Researcher: The target is aspartate kinase from Flavobacteriales: MDQKTITLNKGEYVFCSIKDINDINMIDIVSSFKESEGYSIIISKEEAIKNSLHFYFVSAWITLEINSSLDSIGLTSAFSKELTEAGISCNVLAGYHHDHIFVPYHKKAKAMKILGDLFTSKK

The starting nanobody is: QVQLQESGGGLEQPGGSLRLSCATSGVISRFFLMGWYRQAPGKQRELVATFHRNSDDYYADFVEGRFTISRDNAKNTVYLQMNGLRPEDTAVYYCHAVESRPGGPDTERYWGQGTQVTVSS

Modelled complex:
């Protein structure tokens, strides 16, 4: 089969909102997105606690190792639909090289199975 | 506006125990984070233990299972049970609390005055 189509990254990750991106060491930030309220960041749970940041959603970080085009139609819809039908919330980050998915941490094993089955059958 | 008052510090022998208390003038449930920091002479203030509303309790590595954070919501008080005390635990211990401001992401941060813990060698 395909060697590696999805990767479960180690650790717990959270979404936070901050006013000044410089308040957090950049090496600790997994992702940042500028919004009108400030910066939406993804950071490890441990670093968020150390920086006294608010969060309400603890997630697992899954990387889709398959190459995807940023102009592709339907890829995000396909895996989001499968996860939603399984009762798993899904937050998607489109990287230059890969899509990344954040799911509830306690549902990471189920999410990995669903995504693994999806991408194997789609090939 | 919110007042934090620590108590329970003092002098102890190695291996001994102390229970620190932090009484708040506000309702504890309004804070998404509460906990304890410490500062030894000549050192930077460092995190000891915290509650976060949406996580398990956090303990710094140097705690090594010796301390336990807890709270009594009815008394609006947070505690730090310190067992197996070592001379390296000698420091001023500060209570800390953080709440969101309306319209976030701004926060309001509160510190107590500190309570001295001294562990003789």
């Amino acid at each position: 089969m395909d060697q590696k189509t999805i990767t479960l990254n180690k650790g717990e990750y959270v979404f936070c909102s901050i006013k000044d991106i410089n308040d957090i060491n950049m090496i600790d930030i997994v992702s940042s997105f500028k919004e009108s309220e400030g910066y939406s960041i993804i950071i490890s749970k441990e670093e968020a606690i150390k920086n006294s940041l608010h969060f309400y959603f603890v997630s697992a970080w899954i990387t889709l190792e398959i190459n995807s085009s940023l102009d592709s139609i339907g890829l995000t819809s396909a895996f989001s639909k499968e996860l939603t039908e399984a009762g798993i919330s899904c937050n998607v980050l489109a990287g230059y090289h890969h899509d990344h998915i954040f799911v509830p941490y306690h549902k990471k094993a189920k999410a990995m199975k669903i995504l693994g089955d999806l991408f194997t059958s789609k090939k | 506006q919110v007042q934090l008052q620590e108590s329970g510090g003092g002098l102890e022998q190695p291996g001994g125990s102390l229970r620190l208390s932090c009484a708040t003038s506000g309702v504890i449930s309004r804070f998404f984070l509460m906990g304890w920091y410490r500062q030894a002479p000549g050192k930077q203030r460092e995190l000891v233990a915290t509650f976060h509303r949406n996580s398990d309790d956090y303990y710094a590595d140097f705690v090594e299972g010796r301390f336990t954070i807890s709270r009594d919501n009815a008394k609006n008080t947070v505690y730090l049970q310190m067992n197996g005390l070592r001379p390296e635990d000698t420091a001023v211990y500060y209570c800390h609390a953080v709440e969101s401001r309306p319209g976030g992401p701004d926060t309001e941060r509160y510190w107590g005055q500190g309570t001295q813990v001294t562990v003789s060698s």

Where do they meet?

Modeller: Mainly along target residues 45 to 56, a helix running into a loop. The nanobody's CDR1 lies against target S52 to H54, CDR2 reaches both helix and loop, and CDR3 touches target S52 and S17 to K19. Numbering is sequential along each chain, not by an antibody scheme. All structures and binding outcomes here are computed rather than measured.

Researcher: What does Y58G in CDR2 do?

Modeller: The variant is predicted to bind far more weakly. The tyrosine hydrogen-bonds to target E46 and rests against target E46 and I49 on the helix. Glycine has no side chain for either job, and no reliable pose emerges.

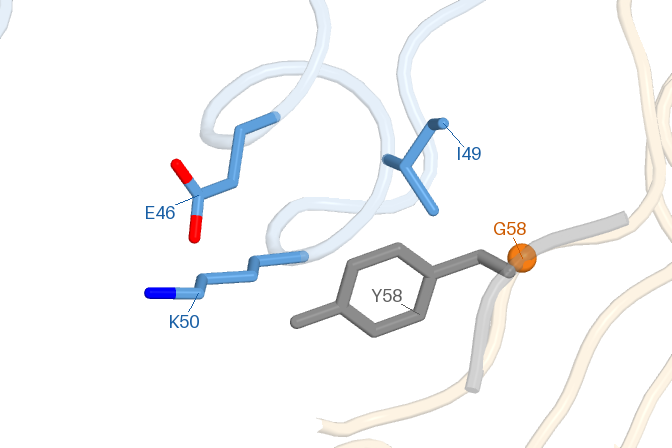
Y58G beside target E46, I49 and K50, with the old side chain gray, the new residue orange and the target blue. Only one of the repeated predictions is pictured each time, with dashes for its possible hydrogen bonds; only those that persist from model to model count as bonds in the text.

Researcher: And S55W, in the same loop?

Modeller: It is a far poorer predicted binder than the start. The small serine hydrogen-bonds to target K45 while sitting against target F55. Tryptophan is probably too bulky for that space, though the model cannot place this variant with confidence.

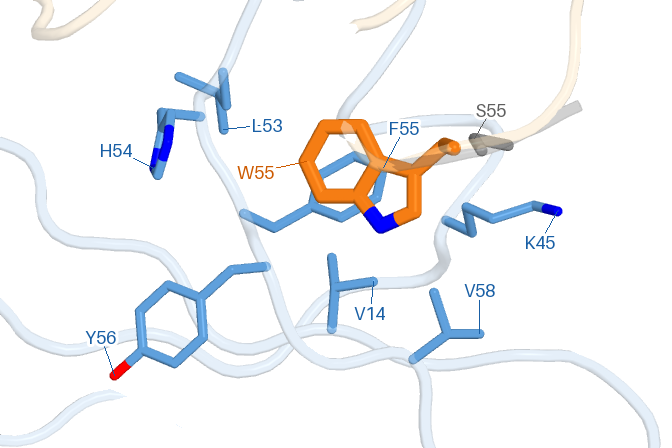
S55W laid onto the earlier pose, near target K45, H54, F55 and Y56.

Researcher: What about N54V in CDR2 with V98N in CDR3?

Modeller: By the model, binding becomes far less likely. Binder N54 hydrogen-bonds to the backbone of target F55, which valine's side chain cannot do, while binder V98 only grazes target S52. The variant has no dependable pose, and the two swaps' effects cannot be separated.

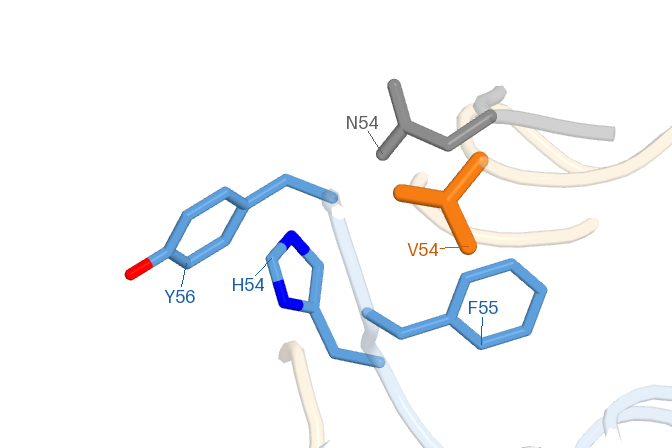
N54V laid onto the earlier pose, beside target H54, F55 and Y56.

Researcher: And V98A alone?

Modeller: That is predicted to bind more tightly, and becomes the best design so far. Alanine, like valine, hardly reaches target S52, and the differences lie elsewhere. Binder T50 now meets target I49, and binder R109 trades a hydrogen bond to target S52 for packing against it. The smaller side chain may let its neighbours settle differently.

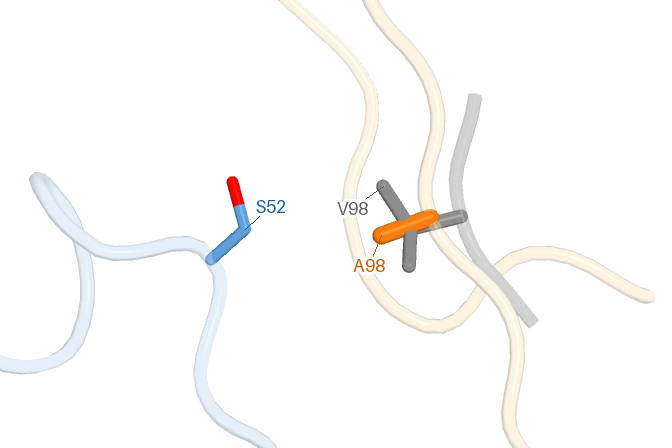
V98A beside target S52.

Researcher: With A98 kept, what do L33V in CDR1 and S100G in CDR3 do together?

Modeller: Predicted binding is far weaker. In the best design so far, L33 leans on target I49 and S100 just brushes target H54. Valine shortens the hydrophobic reach and glycine may loosen CDR3, but with no trustworthy pose, either or both could be responsible.

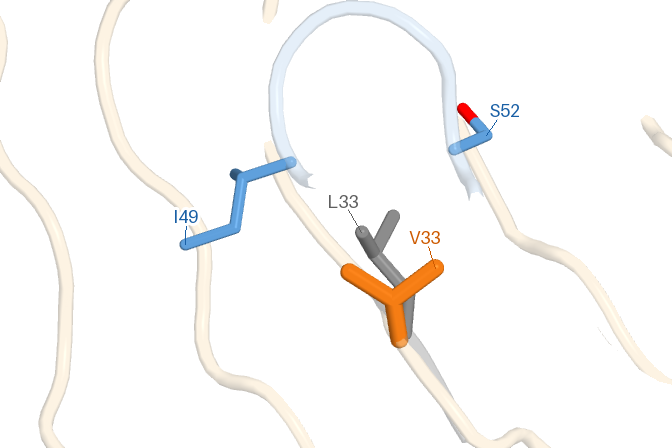
L33V laid onto the earlier pose, near target I49 and S52.

Researcher: What about S100L with R101K, both in CDR3?

Modeller: This variant is a better predicted binder, and both swaps carry forward. Leucine lies against target H54, which serine scarcely reaches, while neither arginine nor lysine at binder position 101 keeps a steady target contact. Added nonpolar contact with the histidine is a plausible cause, although neither swap is tested alone.

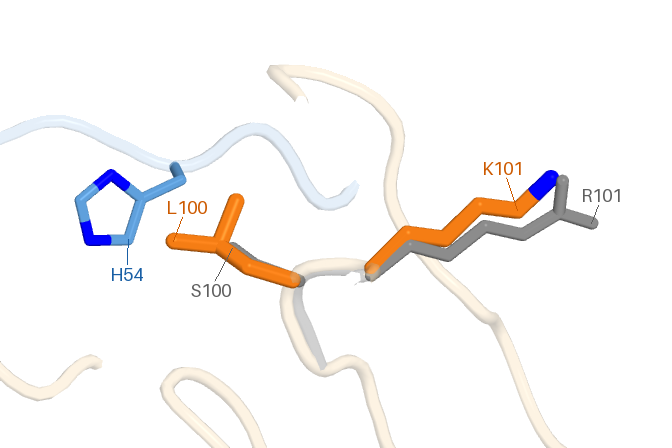
S100L and R101K with target H54.

Researcher: How does F32I in CDR1 fare?

Modeller: It is far less likely to bind, by the model. The phenylalanine spans target S52, L53 and H54, whereas isoleucine reaches only the histidine. Binder R109 also loses a hydrogen bond that it makes to the backbone of target S52 in the best design so far. Hydrophobicity alone seems insufficient without the broad ring.

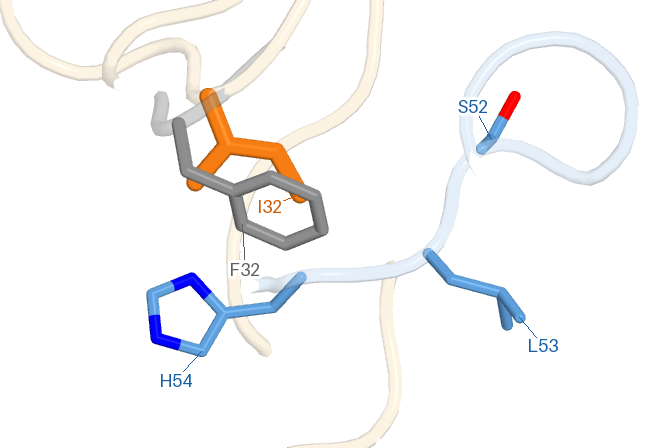
F32I beside target S52, L53 and H54.

Researcher: And S55G in CDR2?

Modeller: It is predicted to bind more weakly. Without the hydroxyl, the hydrogen bond to target K45 goes. Contact with target F55 fades too, and binder T50 leaves target I49. Together with the tryptophan result, this suggests a need for a small side chain that can hydrogen-bond.

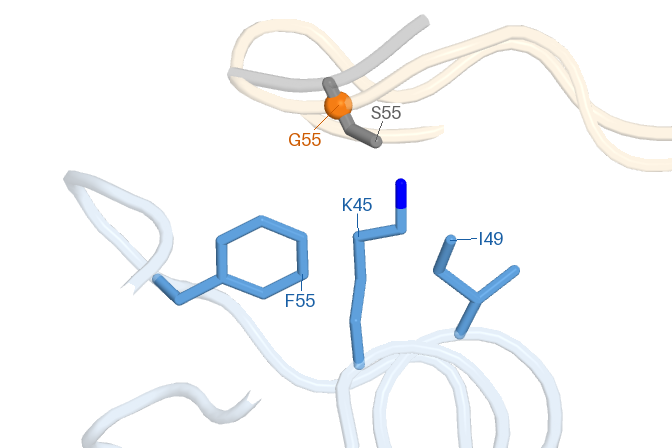
S55G with target K45, I49 and F55.

Researcher: What does R109Y in CDR3 do?

Modeller: Predicted binding is about the same, so arginine stays. It hydrogen-bonds to the backbone of target N51 and S52 and rests on that serine. Tyrosine keeps both interactions with the serine but loses the other bond. Elsewhere, binder D106 gains a salt bridge to target K19 while binder T50 loses target I49, so the changes may offset each other.

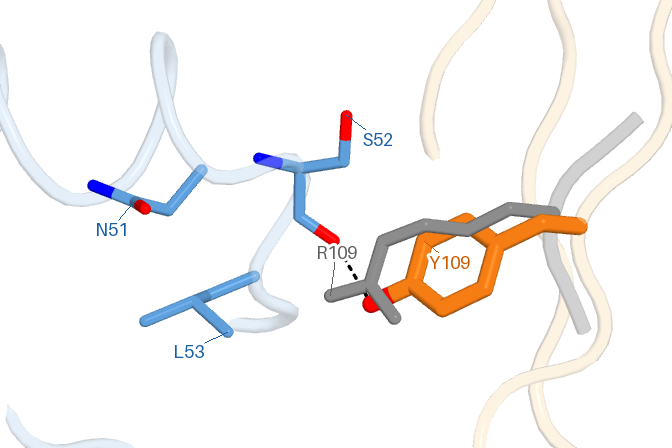
R109Y beside target N51, S52 and L53.

Researcher: What about F32N in CDR1?

Modeller: The result is a far poorer predicted binder. A small polar amide replaces the ring covering target S52 to H54, and the model finds no convincing pose. As with isoleucine, losing the aromatic surface is the likely cost.

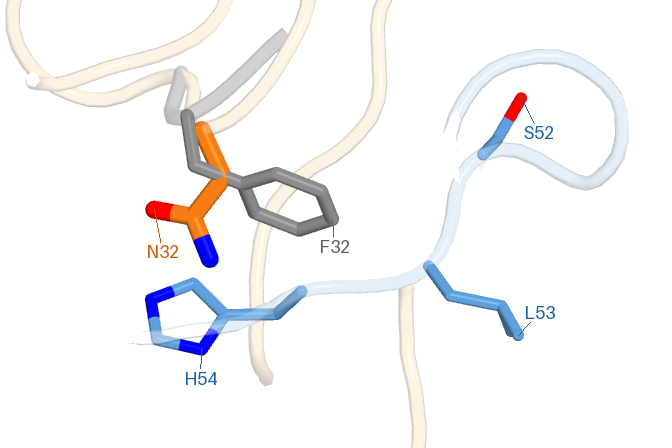
F32N laid onto the earlier pose, beside target S52, L53 and H54.

Researcher: And R109I in CDR3?

Modeller: The model rates it about as likely to bind, and it is not kept. Isoleucine gives up both of arginine's bonds to the target backbone but still sits against target S52. Those bonds apparently add little, perhaps because water can satisfy the same groups.

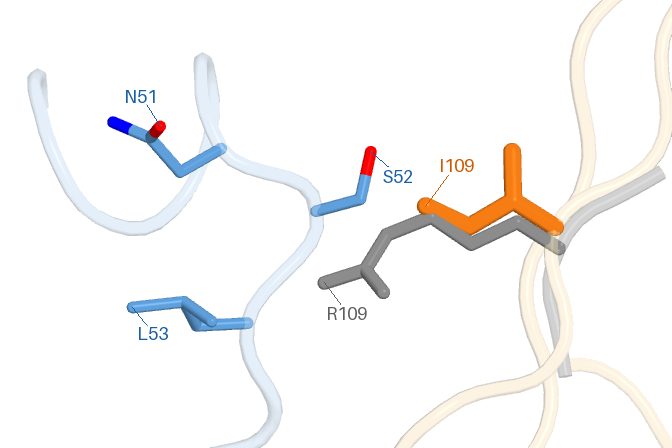
R109I beside target N51, S52 and L53.

Researcher: What happens with R109F?

Modeller: Again predicted binding hardly changes, and arginine remains. Phenylalanine lies against target S52 without hydrogen bonds. All four side chains tried here share that packing, which may be all the position needs.

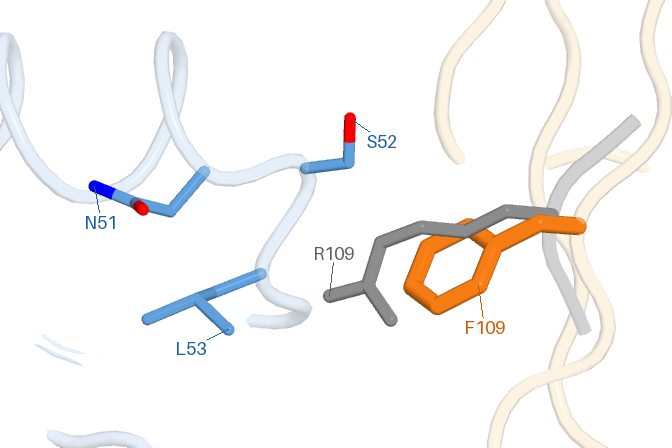
R109F beside target N51, S52 and L53.

Researcher: How about Y58R in CDR2 with A98T in CDR3?

Modeller: The pair is predicted to bind far more weakly. Arginine replaces tyrosine's hydrogen bond to target E46 with a salt bridge and still touches target I49, but it brings positive charge close to target K50. Threonine, like alanine, only grazes target S52. Binder H52 gains contact with target I49, yet hydrogen bonds disappear from binder Y37 to the target K50 backbone, and from binder H96 and R109 to target S52. Repulsion or the larger threonine might shift the interface, so neither swap takes the blame alone.

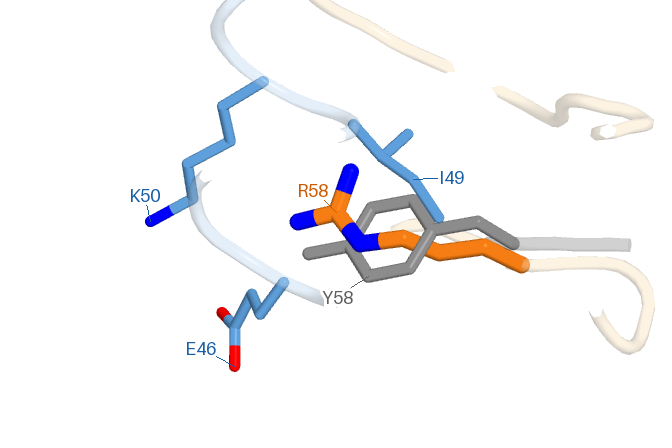
Y58R beside target E46, I49 and K50.

Researcher: And N54I in CDR2?

Modeller: That makes a poorer predicted binder. Isoleucine keeps contact with target F55 and Y56 and adds target F57, but loses the hydrogen bond to the target F55 backbone. Extra packing apparently does not repay that bond, which the earlier valine could not supply either.

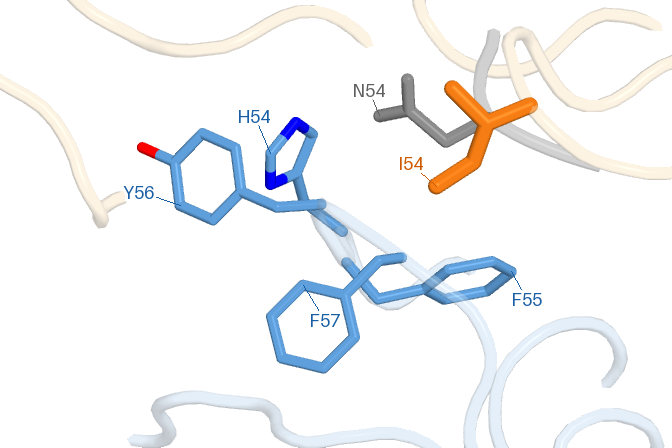
N54I with target H54, F55, Y56 and F57.

Researcher: What does T107P in CDR3 do?

Modeller: It is predicted to bind more tightly, and is kept. Both threonine and proline only skim target S52. Nearby, however, binder P105 gains contact with target I18, and binder D106 hydrogen-bonds to the target K19 backbone. Proline may hold the loop in a helpful shape, even though binder D106 nears the like-charged target D23 and binder R109 loses its bond to the target S52 backbone.

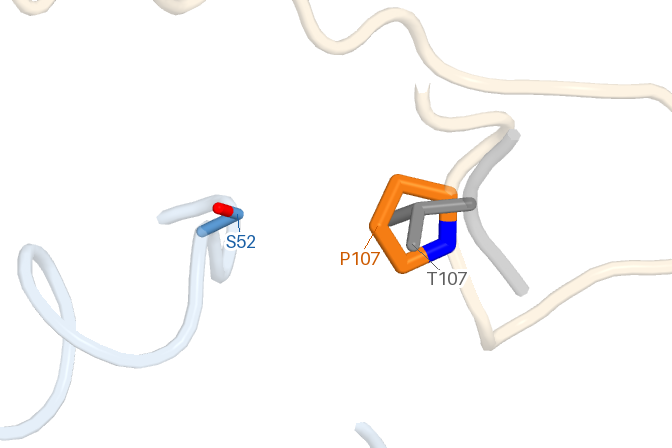
T107P beside target S52.

Researcher: Which design is best overall?

Modeller: The one carrying V98A, S100L, R101K and T107P, a far better predicted binder than the start, with a confidently modelled interface: QVQLQESGGGLEQPGGSLRLSCATSGVISRFFLMGWYRQAPGKQRELVATFHRNSDDYYADFVEGRFTISRDNAKNTVYLQMNGLRPEDTAVYYCHAAELKPGGPDPERYWGQGTQVTVSS

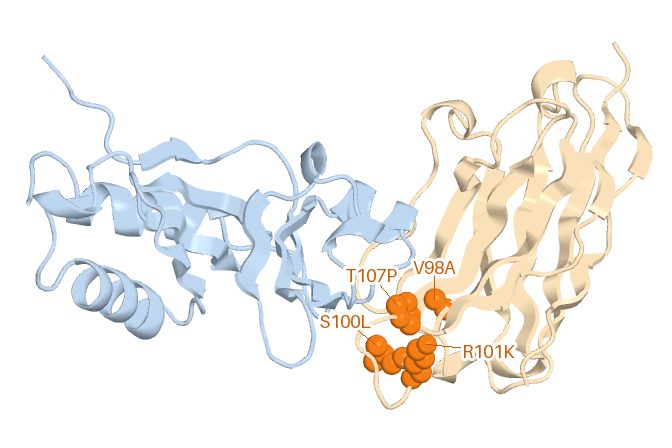
The final complex, with the target pale blue, the binder pale orange and side chains that differ from the start as orange spheres.

Researcher: So what does this target want from a binder?

Modeller: The predictions favor an aromatic F32 across target S52 to H54, and Y58 against target E46 and I49. They also favor compact hydrogen-bonding side chains in CDR2: N54 for the target F55 backbone and S55 for target K45. In CDR3 they prefer a small alanine at 98, proline at 107 and probably leucine at 100 against target H54, while binder position 109 accepts varied side chains that rest on target S52.

On the binder, they argue against removing the rings at 32 and 58, putting a branched hydrophobic residue at 54, or making 55 bulky or bare. A new salt bridge or extra packing is not favored merely for being there, since it can come at the cost of contacts that seem to matter more.